The target is an acyl carrier protein from Actinomycetes, a member of a family that carries growing acyl chains on a flexible prosthetic arm. The binder is an antibody Fv, a paired heavy (H:) and light (L:) variable domain, with residues numbered sequentially along each chain. Everything said here about structure and binding is computed; nothing has been measured.

Target sequence: MNVHQATALFRRVLENPEVTAESDFFDAGGDSLLATRVLSAVARDHGVELTFEDFLLAPTPATLAGAVSAGAVSGGAVSGGAVPTGAVSGGAVSAGAVSDGAVSGGPR
Starting design: VH: QVQLQESGPGLVKPSETLSLTCSISGVSIRFYVWSWIRQSPGKGLEWIGYIDVEGSADYNPSLKSRLTISVDTSKNQFSLKITSVTAADTAVYYCASDTGITEDDGGYWGQGTPVTVSS VL: EIVLTQSPATLSVSPGGRASLSCRASQSIQNSLSWYQQKPGQAPRLVIYGASNRATDISPRFSGSRSGTDFNLTISRMQSGDFAVYFCQQTNTDPYTFGQGTKLEIK

Predicted complex (target, then binder):
Amino acid sequence: MNVHQATALFRRVLENPEVTAESDFFDAGGDSLLATRVLSAVARDHGVELTFEDFLLAPTPATLAGAVSAGAVSGGAVSGGAVPTGAVSGGAVSAGAVSDGAVSGGPR
Amino acid sequence: QVQLQESGPGLVKPSETLSLTCSISGVSIRFYVWSWIRQSPGKGLEWIGYIDVEGSADYNPSLKSRLTISVDTSKNQFSLKITSVTAADTAVYYCASDTGITEDDGGYWGQGTPVTVSS
Amino acid sequence: EIVLTQSPATLSVSPGGRASLSCRASQSIQNSLSWYQQKPGQAPRLVIYGASNRATDISPRFSGSRSGTDFNLTISRMQSGDFAVYFCQQTNTDPYTFGQGTKLEIK
């Protein structure tokens, strides 16, 4: 998940077209019910199961994108198998977390 | 219903600029990340780039030096320009949304517009 | 750049049969893989997203799966409308890339 995808996700879940990459989910009209929709979408689309507490640490599109990328590397990957490798891209930057073991090149 | 429609000239001369517009209806452009994709008989499907409505764009490195993708939120449109075109730019051009993040799953595509680069 | 290698290039299946199409990524892409169906003269149509989630109005005869960097699309009880070219796409890492396609044709 990159930051653009995370921003668009917040906009759709909150029905708020003014959300930016730095918008706080709760300041932008979010609540715990809407937060579970975000977490469910992340789990469905990226295979990363973040807790509500994880989301509270990452309540912006930018920080969510980073947390999803980090979760995919560190063991949030439900797809299992080999150690997760690959590039982890945190939003508009390639945020550093390794998916599937060996880290794909570039920033994560 | 969400609909995307590409428009622009179907014939472009070599060395000139290819210019296309995607018109979006049924959803605000602000709710998705938007891409240009092209398809040619020799190269298959090729992602060109994407843009969000804050004007942040990212481009396929193979084309980056010749590309501009821009957005006009007031018209609910985004556009593609490719400069210095050659026969290798002959393709069907599609605009599309990103996929699969909410209940509506996204993944909307236009019908495609053929562009030929020829003298 | 992440290379997606589809196999086979062409797959012949009898109506009512089962098809299994493969897409292998050159490195990890997590679940960020989509499958598209394309019929002649038409735009690609989303079938599967997030490796295993069916798109809206897609028959449960379509199933996607992942094992590491190997992804499969399975179509059971093949119908006439299922014979098409299928592409995989990754959206984990820029630039986004497509596989070269698998043509699913009537045997």

In its modelled pose, the starting design sits across the target's N-terminal helix and the loop after it, reaching over to the segment around R44. From CDR-H1, H:R30 forms a salt bridge with the target's E18, and H:F31 lies against R11, R12, E15 and P17. From CDR-H2, H:Y50 and H:D52 meet H4, while H:E54 pairs with R11. H:I101 in CDR-H3 covers L9 and A41. The light chain holds the far side, where L:Y49 hydrogen-bonds to R44 and L:Q30 rests on A72. Each variant below is compared with the incumbent, the best design so far.

The first replacement is H:D52L, in CDR-H2. The aspartate hydrogen-bonds to the target's H4 and lies against it. It is H:D52L whose consequences for binding are reported here: binding is predicted to improve by a large margin, and the variant becomes the incumbent. The leucine gives up the hydrogen bond but spreads over H4, T7 and R11. The pose also shifts, and H:E54 exchanges its salt bridge with R11 for a place near the like-charged E18. A likely reason for the gain is the broader nonpolar contact.

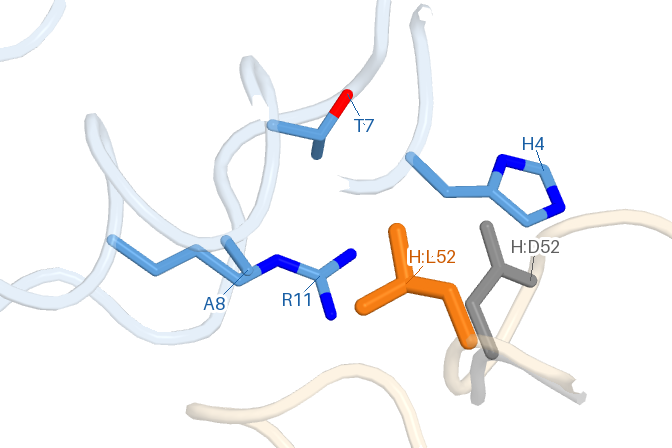
Close-up of H:D52L, with the old side chain in gray, the new one in orange and the target's H4, T7, A8 and R11 in blue. Throughout, dashed lines are the polar contacts of just the one model drawn; some don't hold up in repeat predictions, and the text doesn't count them.

H:Y50E changes a neighbouring CDR-H2 position. The tyrosine hydrogen-bonds to the target's N2 and its ring lies on H4. The binder with H:Y50E is predicted to outbind the incumbent, and it takes that place. The glutamate keeps the hydrogen bond to N2 but loses the contact with H4, and L:Y49 no longer rests on R44. Contacts alone do not explain the gain; an acidic group may simply suit this polar patch better than an aromatic ring.

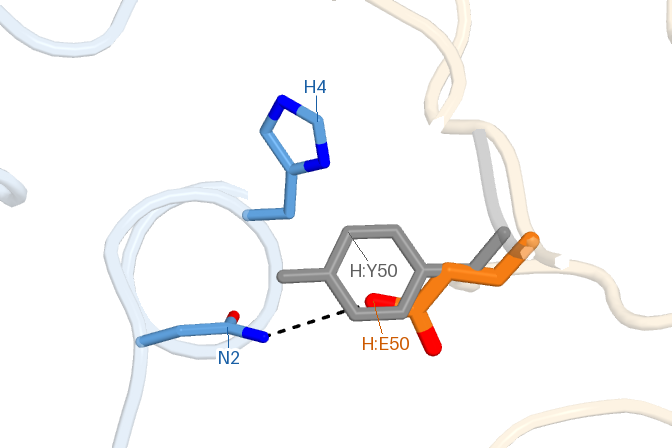
Close-up of H:Y50E with the target's N2 and H4.

H:I101H falls in CDR-H3, where the isoleucine touches the target's L9, A41 and D45. Variant H:I101H, scored against the target: no predicted change in affinity, so the incumbent stays. The histidine reaches only A41. Its more polar ring is probably a poorer partner for L9, yet the lost contact carries no visible cost.

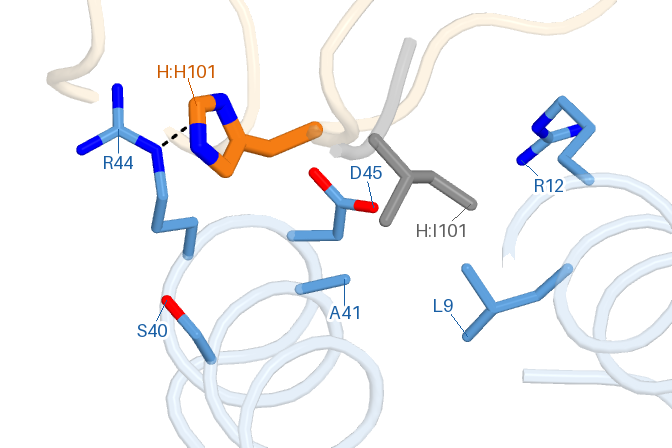
Close-up of H:I101H with the target's L9, R12, S40, A41, R44 and D45.

H:G100I alters the adjacent CDR-H3 residue, a glycine that only grazes the target's D45. It is H:G100I whose consequences for binding are reported here: binding is predicted to improve, and the variant is carried forward. The isoleucine rests against Q5 and D45, and its backbone hydrogen-bonds to R12. As the pose shifts, L:Y49 regains its contact with R44, while H:I101 leaves L9 and A41. The likely benefit is nonpolar surface where glycine offers no side chain.

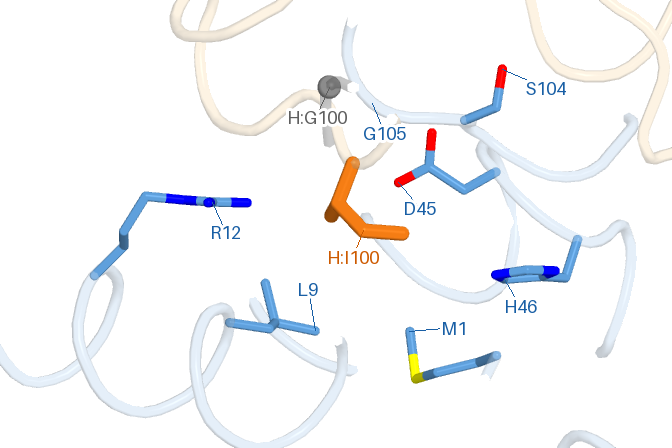
Close-up of H:G100I with the target's M1, L9, R12, D45, H46, S104 and G105.

H:E50Y returns tyrosine to position 50, now alongside H:L52 and H:I100. The glutamate hydrogen-bonds to the target's N2. The binder with H:E50Y is predicted to underperform the incumbent, which stays. The tyrosine keeps the bond to N2 and again covers H4, but the pose shifts and L:N53 loses its packing against R44. Extra contact with H4 does not compensate, which fits the idea that an acid is preferred here.

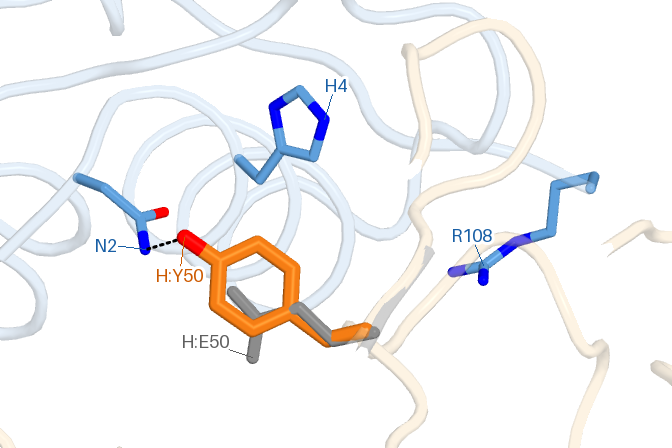
Close-up of H:E50Y with the target's N2, H4 and R108.

H:Y108W lies near the end of CDR-H3, where the tyrosine has no steady contact with the target. Variant H:Y108W, scored against the target: no predicted change in affinity, and the incumbent stays. The tryptophan makes no steady contact either, although the pose shifts and H:I100 meets H46. One large aromatic replaces another away from the interface, so a neutral result is unsurprising.

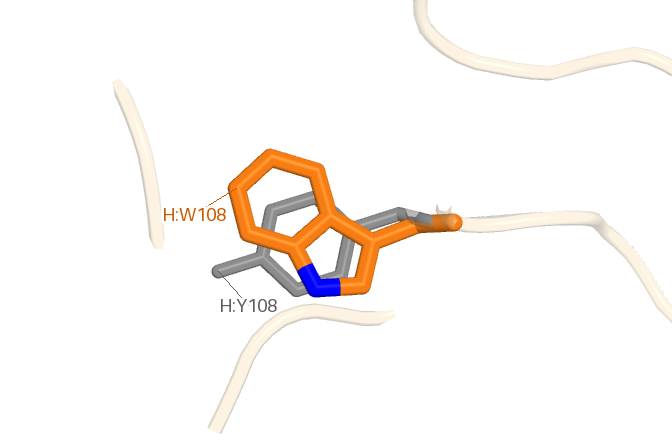
Close-up of H:Y108W, the old binder laid onto the new pose, with no target residue close enough to be drawn.

H:E103D shortens an acidic side chain in CDR-H3. The glutamate forms a salt bridge with the target's R37 and also lies against it. It is H:E103D whose consequences for binding are reported here: binding is predicted to hold, without displacing the incumbent. The aspartate keeps the salt bridge but not the packing, and in the shifted pose H:T102 hydrogen-bonds to R12. The retained negative charge probably matters more than the length of the side chain.

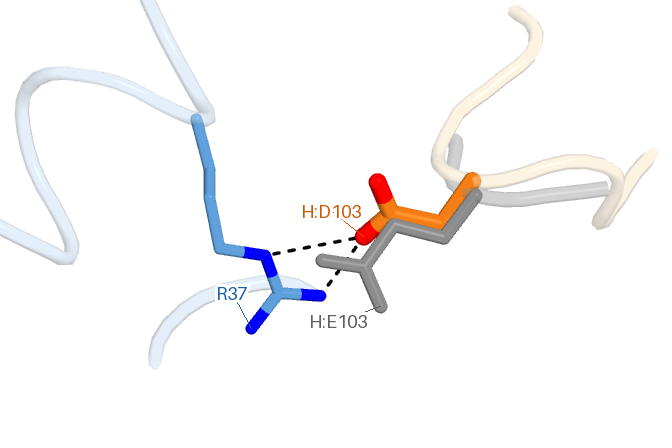
Close-up of H:E103D with the target's R37.

H:V33I enlarges a nonpolar residue in CDR-H1 that touches the target's H4 and Q5. The binder with H:V33I is predicted to match the incumbent, which is retained. The isoleucine adds contact with A8, but the pose shifts, and the hydrogen bonds from H:E50 to N2 and from the backbone of H:S56 to H4 disappear. The added nonpolar contact may be offset by these losses.

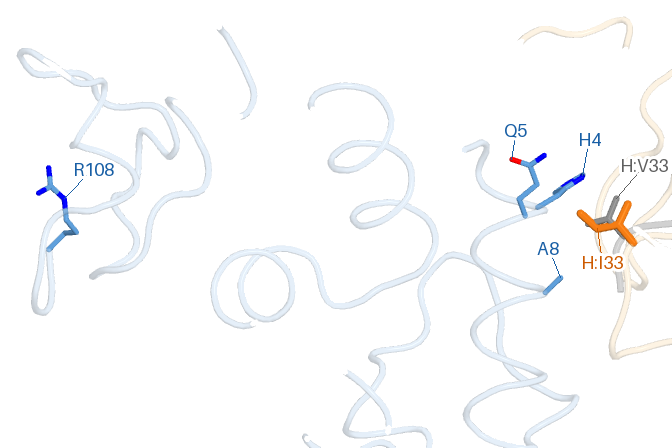
Close-up of H:V33I with the target's H4, Q5, A8 and R108.

L:S52G trims CDR-L2 at a serine with no steady contact with the target. Variant L:S52G, scored against the target: affinity is predicted to be unchanged, and the incumbent stays. The glycine is equally remote from the interface. The pose shifts enough for H:I100 to touch L9, but removing a small side chain that makes no contact would be expected to matter little.

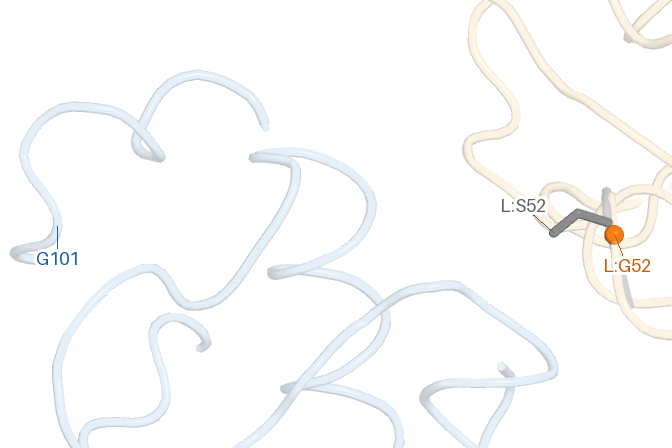
Close-up of L:S52G with the target's G101.

L:T91L places a larger, nonpolar side chain in CDR-L3, where the threonine makes no steady contact with the target. It is L:T91L whose consequences for binding are reported here: binding is predicted to hold, and the incumbent remains. The leucine only skims H46, while H:I100 touches L9 in the shifted pose. So slight a contact probably gives the added nonpolar surface little to work with.

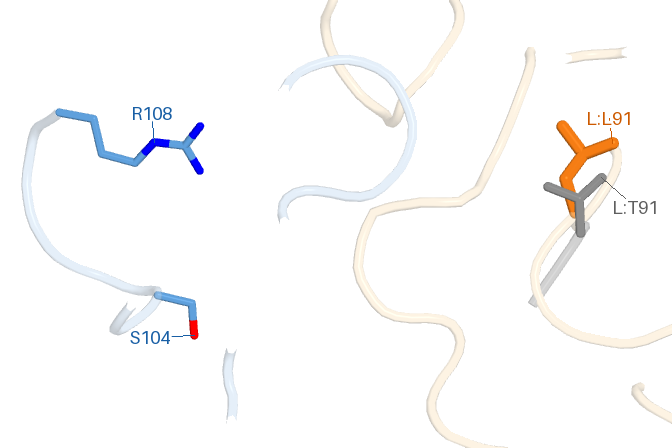
Close-up of L:T91L with the target's S104 and R108.

H:D98E lengthens an acid in CDR-H3 whose aspartate forms a salt bridge with the target's R12. The binder with H:D98E is predicted to lose ground to the incumbent, which stays. The glutamate still pairs with R12, but the pose shifts and L:N53 no longer rests on R44. Since the charge is unchanged, the longer side chain may fit less well here.

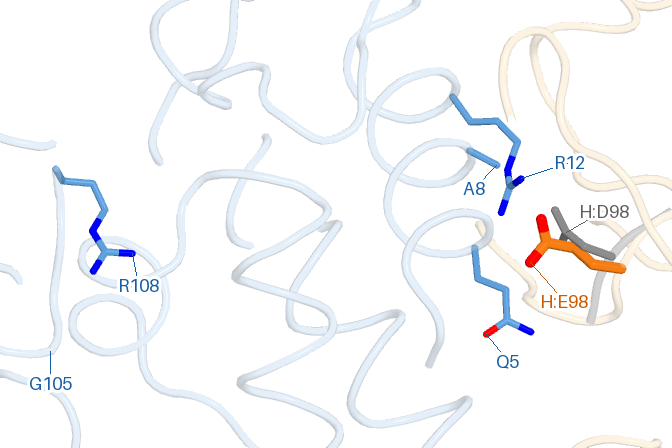
Close-up of H:D98E with the target's Q5, A8, R12, G105 and R108.

L:G50D adds an acidic side chain in CDR-L2, where the glycine lightly touches the target's R44 and D45. Variant L:G50D, scored against the target: a predicted loss in affinity, leaving the incumbent in place. The aspartate rests against both residues but brings its negative charge close to that of D45. In the shifted pose, L:Y49 and L:N53 lose their hydrogen bonds to R44, though L:S32 gains one to the backbone of D45. A side chain here may crowd the neighbouring contacts, with charge repulsion as a possible further cost.

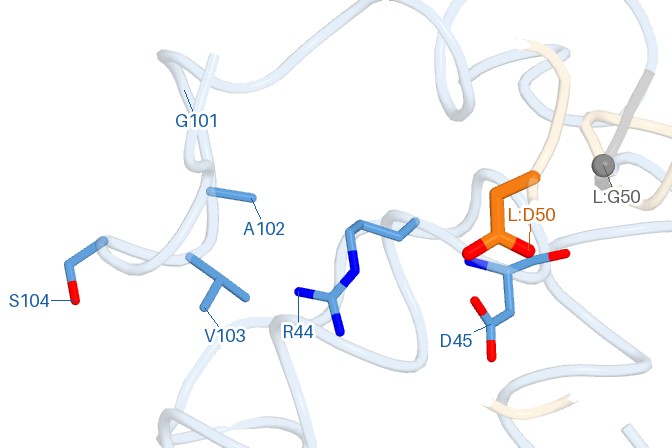
Close-up of L:G50D with the target's R44, D45, G101, A102, V103 and S104.

H:S97Y puts a large aromatic at the start of CDR-H3, where the serine has no steady contact with the target. It is H:S97Y whose consequences for binding are reported here: binding is predicted to worsen, and the incumbent stays. The tyrosine makes no steady contact either, and H:I100 gains one with L9 as the pose shifts. The contacts do not explain the loss; the added bulk may disturb the loop.

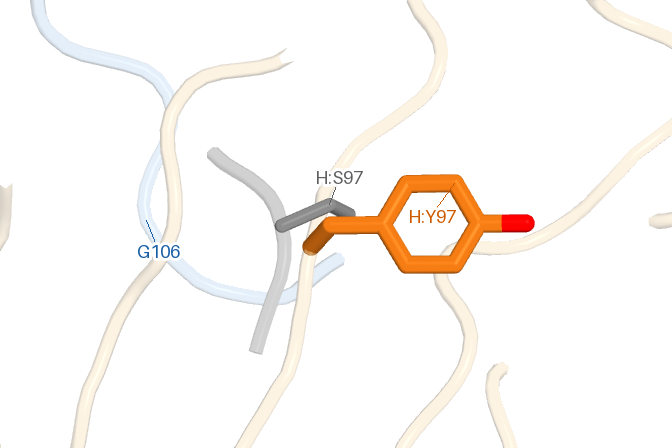
Close-up of H:S97Y with the target's G106.

L:G50W revisits the CDR-L2 glycine that grazes the target's R44 and D45, this time with a large aromatic. The binder with L:G50W is predicted to fall short of the incumbent, which is kept. The tryptophan covers R44, D45, H46 and G47 and hydrogen-bonds to the backbone of R44, yet the pose shifts and L:Q30 loses its contacts with A72. As with aspartate, bulk at this position may cost more than its new contacts return.

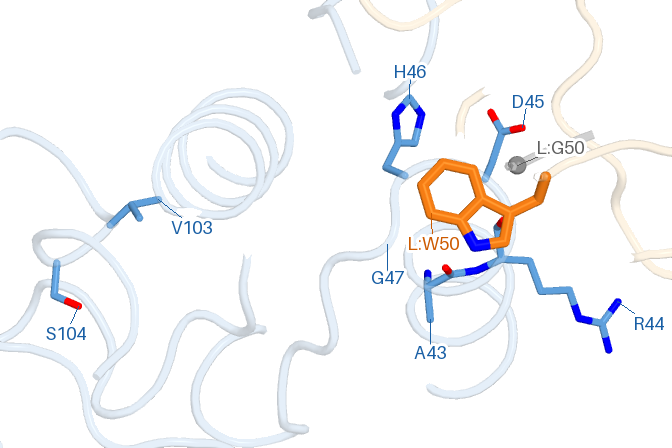
Close-up of L:G50W with the target's A43, R44, D45, H46, G47, V103 and S104.

H:R30D reverses a charge in CDR-H1. The arginine forms a salt bridge with the target's E18, hydrogen-bonds to the backbone of P17 and sits near the like-charged R11. Variant H:R30D, scored against the target: no predicted change in affinity, so the incumbent stays. The aspartate loses the salt bridge but still touches P17, and the backbone hydrogen bond to R11 survives. Losing the attraction to E18 may be balanced by relief from the repulsion with R11.

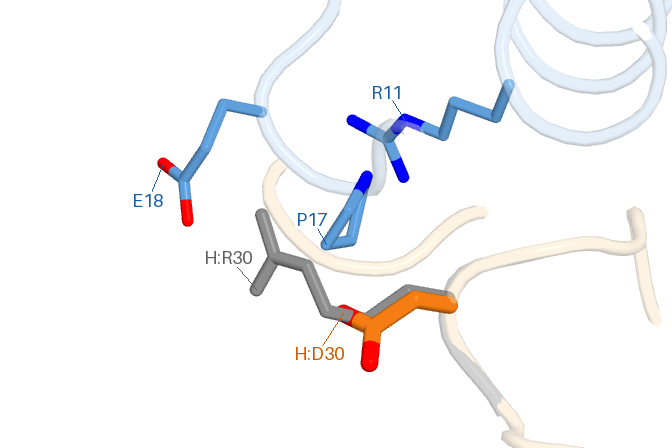
Close-up of H:R30D with the target's R11, P17 and E18.

H:D105E lengthens another CDR-H3 acid, an aspartate that comes only marginally near the target's R12. It is H:D105E whose consequences for binding are reported here: binding is predicted to hold, with no change of incumbent. The glutamate has no steady contact, while in the shifted pose H:T102 hydrogen-bonds to R12 and H:I100 meets H46. With the charge conserved and little contact at stake, a neutral result is plausible.

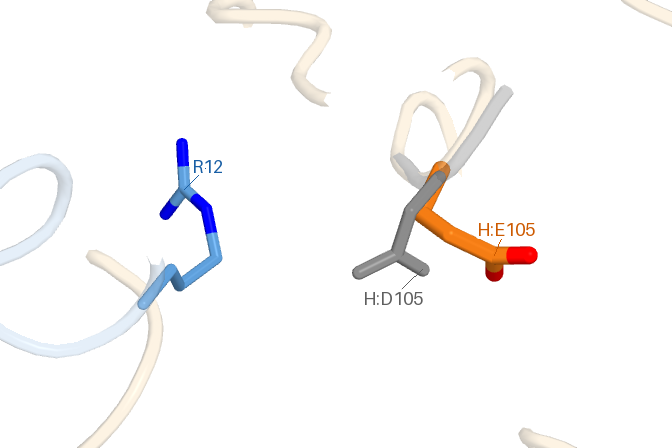
Close-up of H:D105E with the target's R12.

H:I101L exchanges one nonpolar side chain for another in CDR-H3, where the backbone of the isoleucine hydrogen-bonds to the target's D45. The binder with H:I101L is predicted to match the incumbent, which remains. The leucine's backbone keeps that bond. The pose shifts, H:I100 reaches L9, and L:Q30 loses its hydrogen bond to the backbone of A72. The similar size and polarity of the two side chains probably account for the small effect.

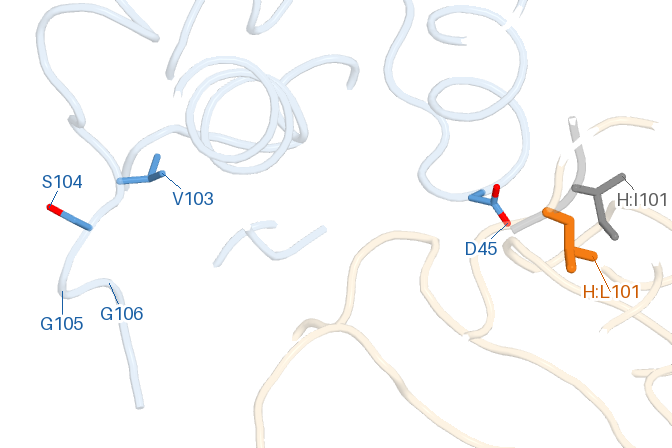
Close-up of H:I101L with the target's D45, V103, S104, G105 and G106.

L:Y49M replaces a framework tyrosine that hydrogen-bonds to the target's R44 and lies against it. Variant L:Y49M, scored against the target: affinity is predicted to stay level, and the incumbent is retained. The methionine, which lacks the hydroxyl, makes only slight contact with R44 in a shifted pose. The tyrosine's contacts therefore seem dispensable in the model, though nothing in the new contacts shows what makes up for them.

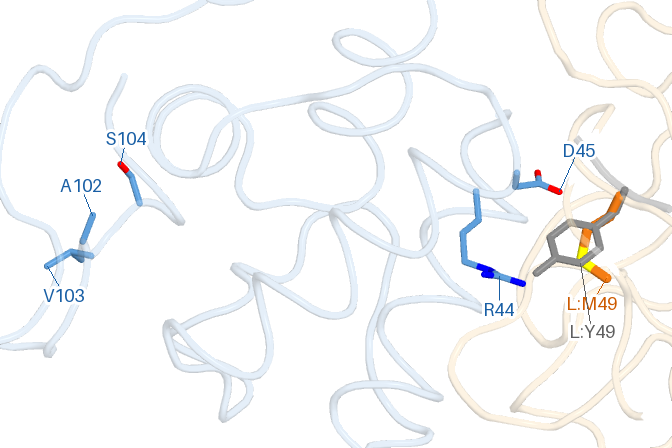
Close-up of L:Y49M with the target's R44, D45, A102, V103 and S104.

The overall best design is the incumbent carrying H:D52L, H:Y50E and H:G100I, predicted to bind far better than the starting design.

Final design: VH: QVQLQESGPGLVKPSETLSLTCSISGVSIRFYVWSWIRQSPGKGLEWIGEILVEGSADYNPSLKSRLTISVDTSKNQFSLKITSVTAADTAVYYCASDTIITEDDGGYWGQGTPVTVSS VL: EIVLTQSPATLSVSPGGRASLSCRASQSIQNSLSWYQQKPGQAPRLVIYGASNRATDISPRFSGSRSGTDFNLTISRMQSGDFAVYFCQQTNTDPYTFGQGTKLEIK

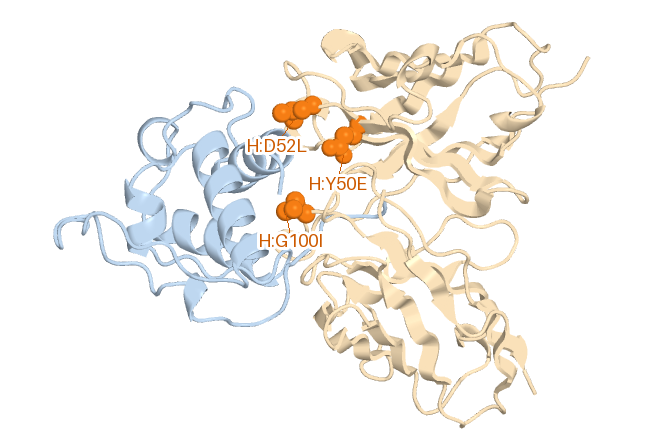
The whole final complex, with the target in pale blue, the binder in pale orange and the side chains that differ from the start as orange spheres.

The predictions favor a binder whose heavy chain carries most of the interface along the target's N-terminal helix. Position H:52 gains most from a nonpolar side chain that can cover H4, T7 and R11. Position H:50 favors an acid near N2 over tyrosine, a preference seen in both directions of the exchange. Position H:100 favors a nonpolar side chain over glycine, beside Q5 and D45.

Acids also suit the target's arginines. H:D98 pairs with R12 and is best left short, whereas at H:103 either acid can pair with R37. Other contacts look less demanding: H:30 tolerates a reversed charge, H:101 accepts leucine or histidine, and L:49 accepts methionine, all without a predicted gain.

What to avoid is bulk in the wrong place. L:G50 is best kept as glycine, since both an acid and a large aromatic are predicted to weaken binding there despite touching more of the target. H:S97 is better small than replaced by tyrosine. The broader lesson is that added contact helps only when the rest of the interface can accommodate it.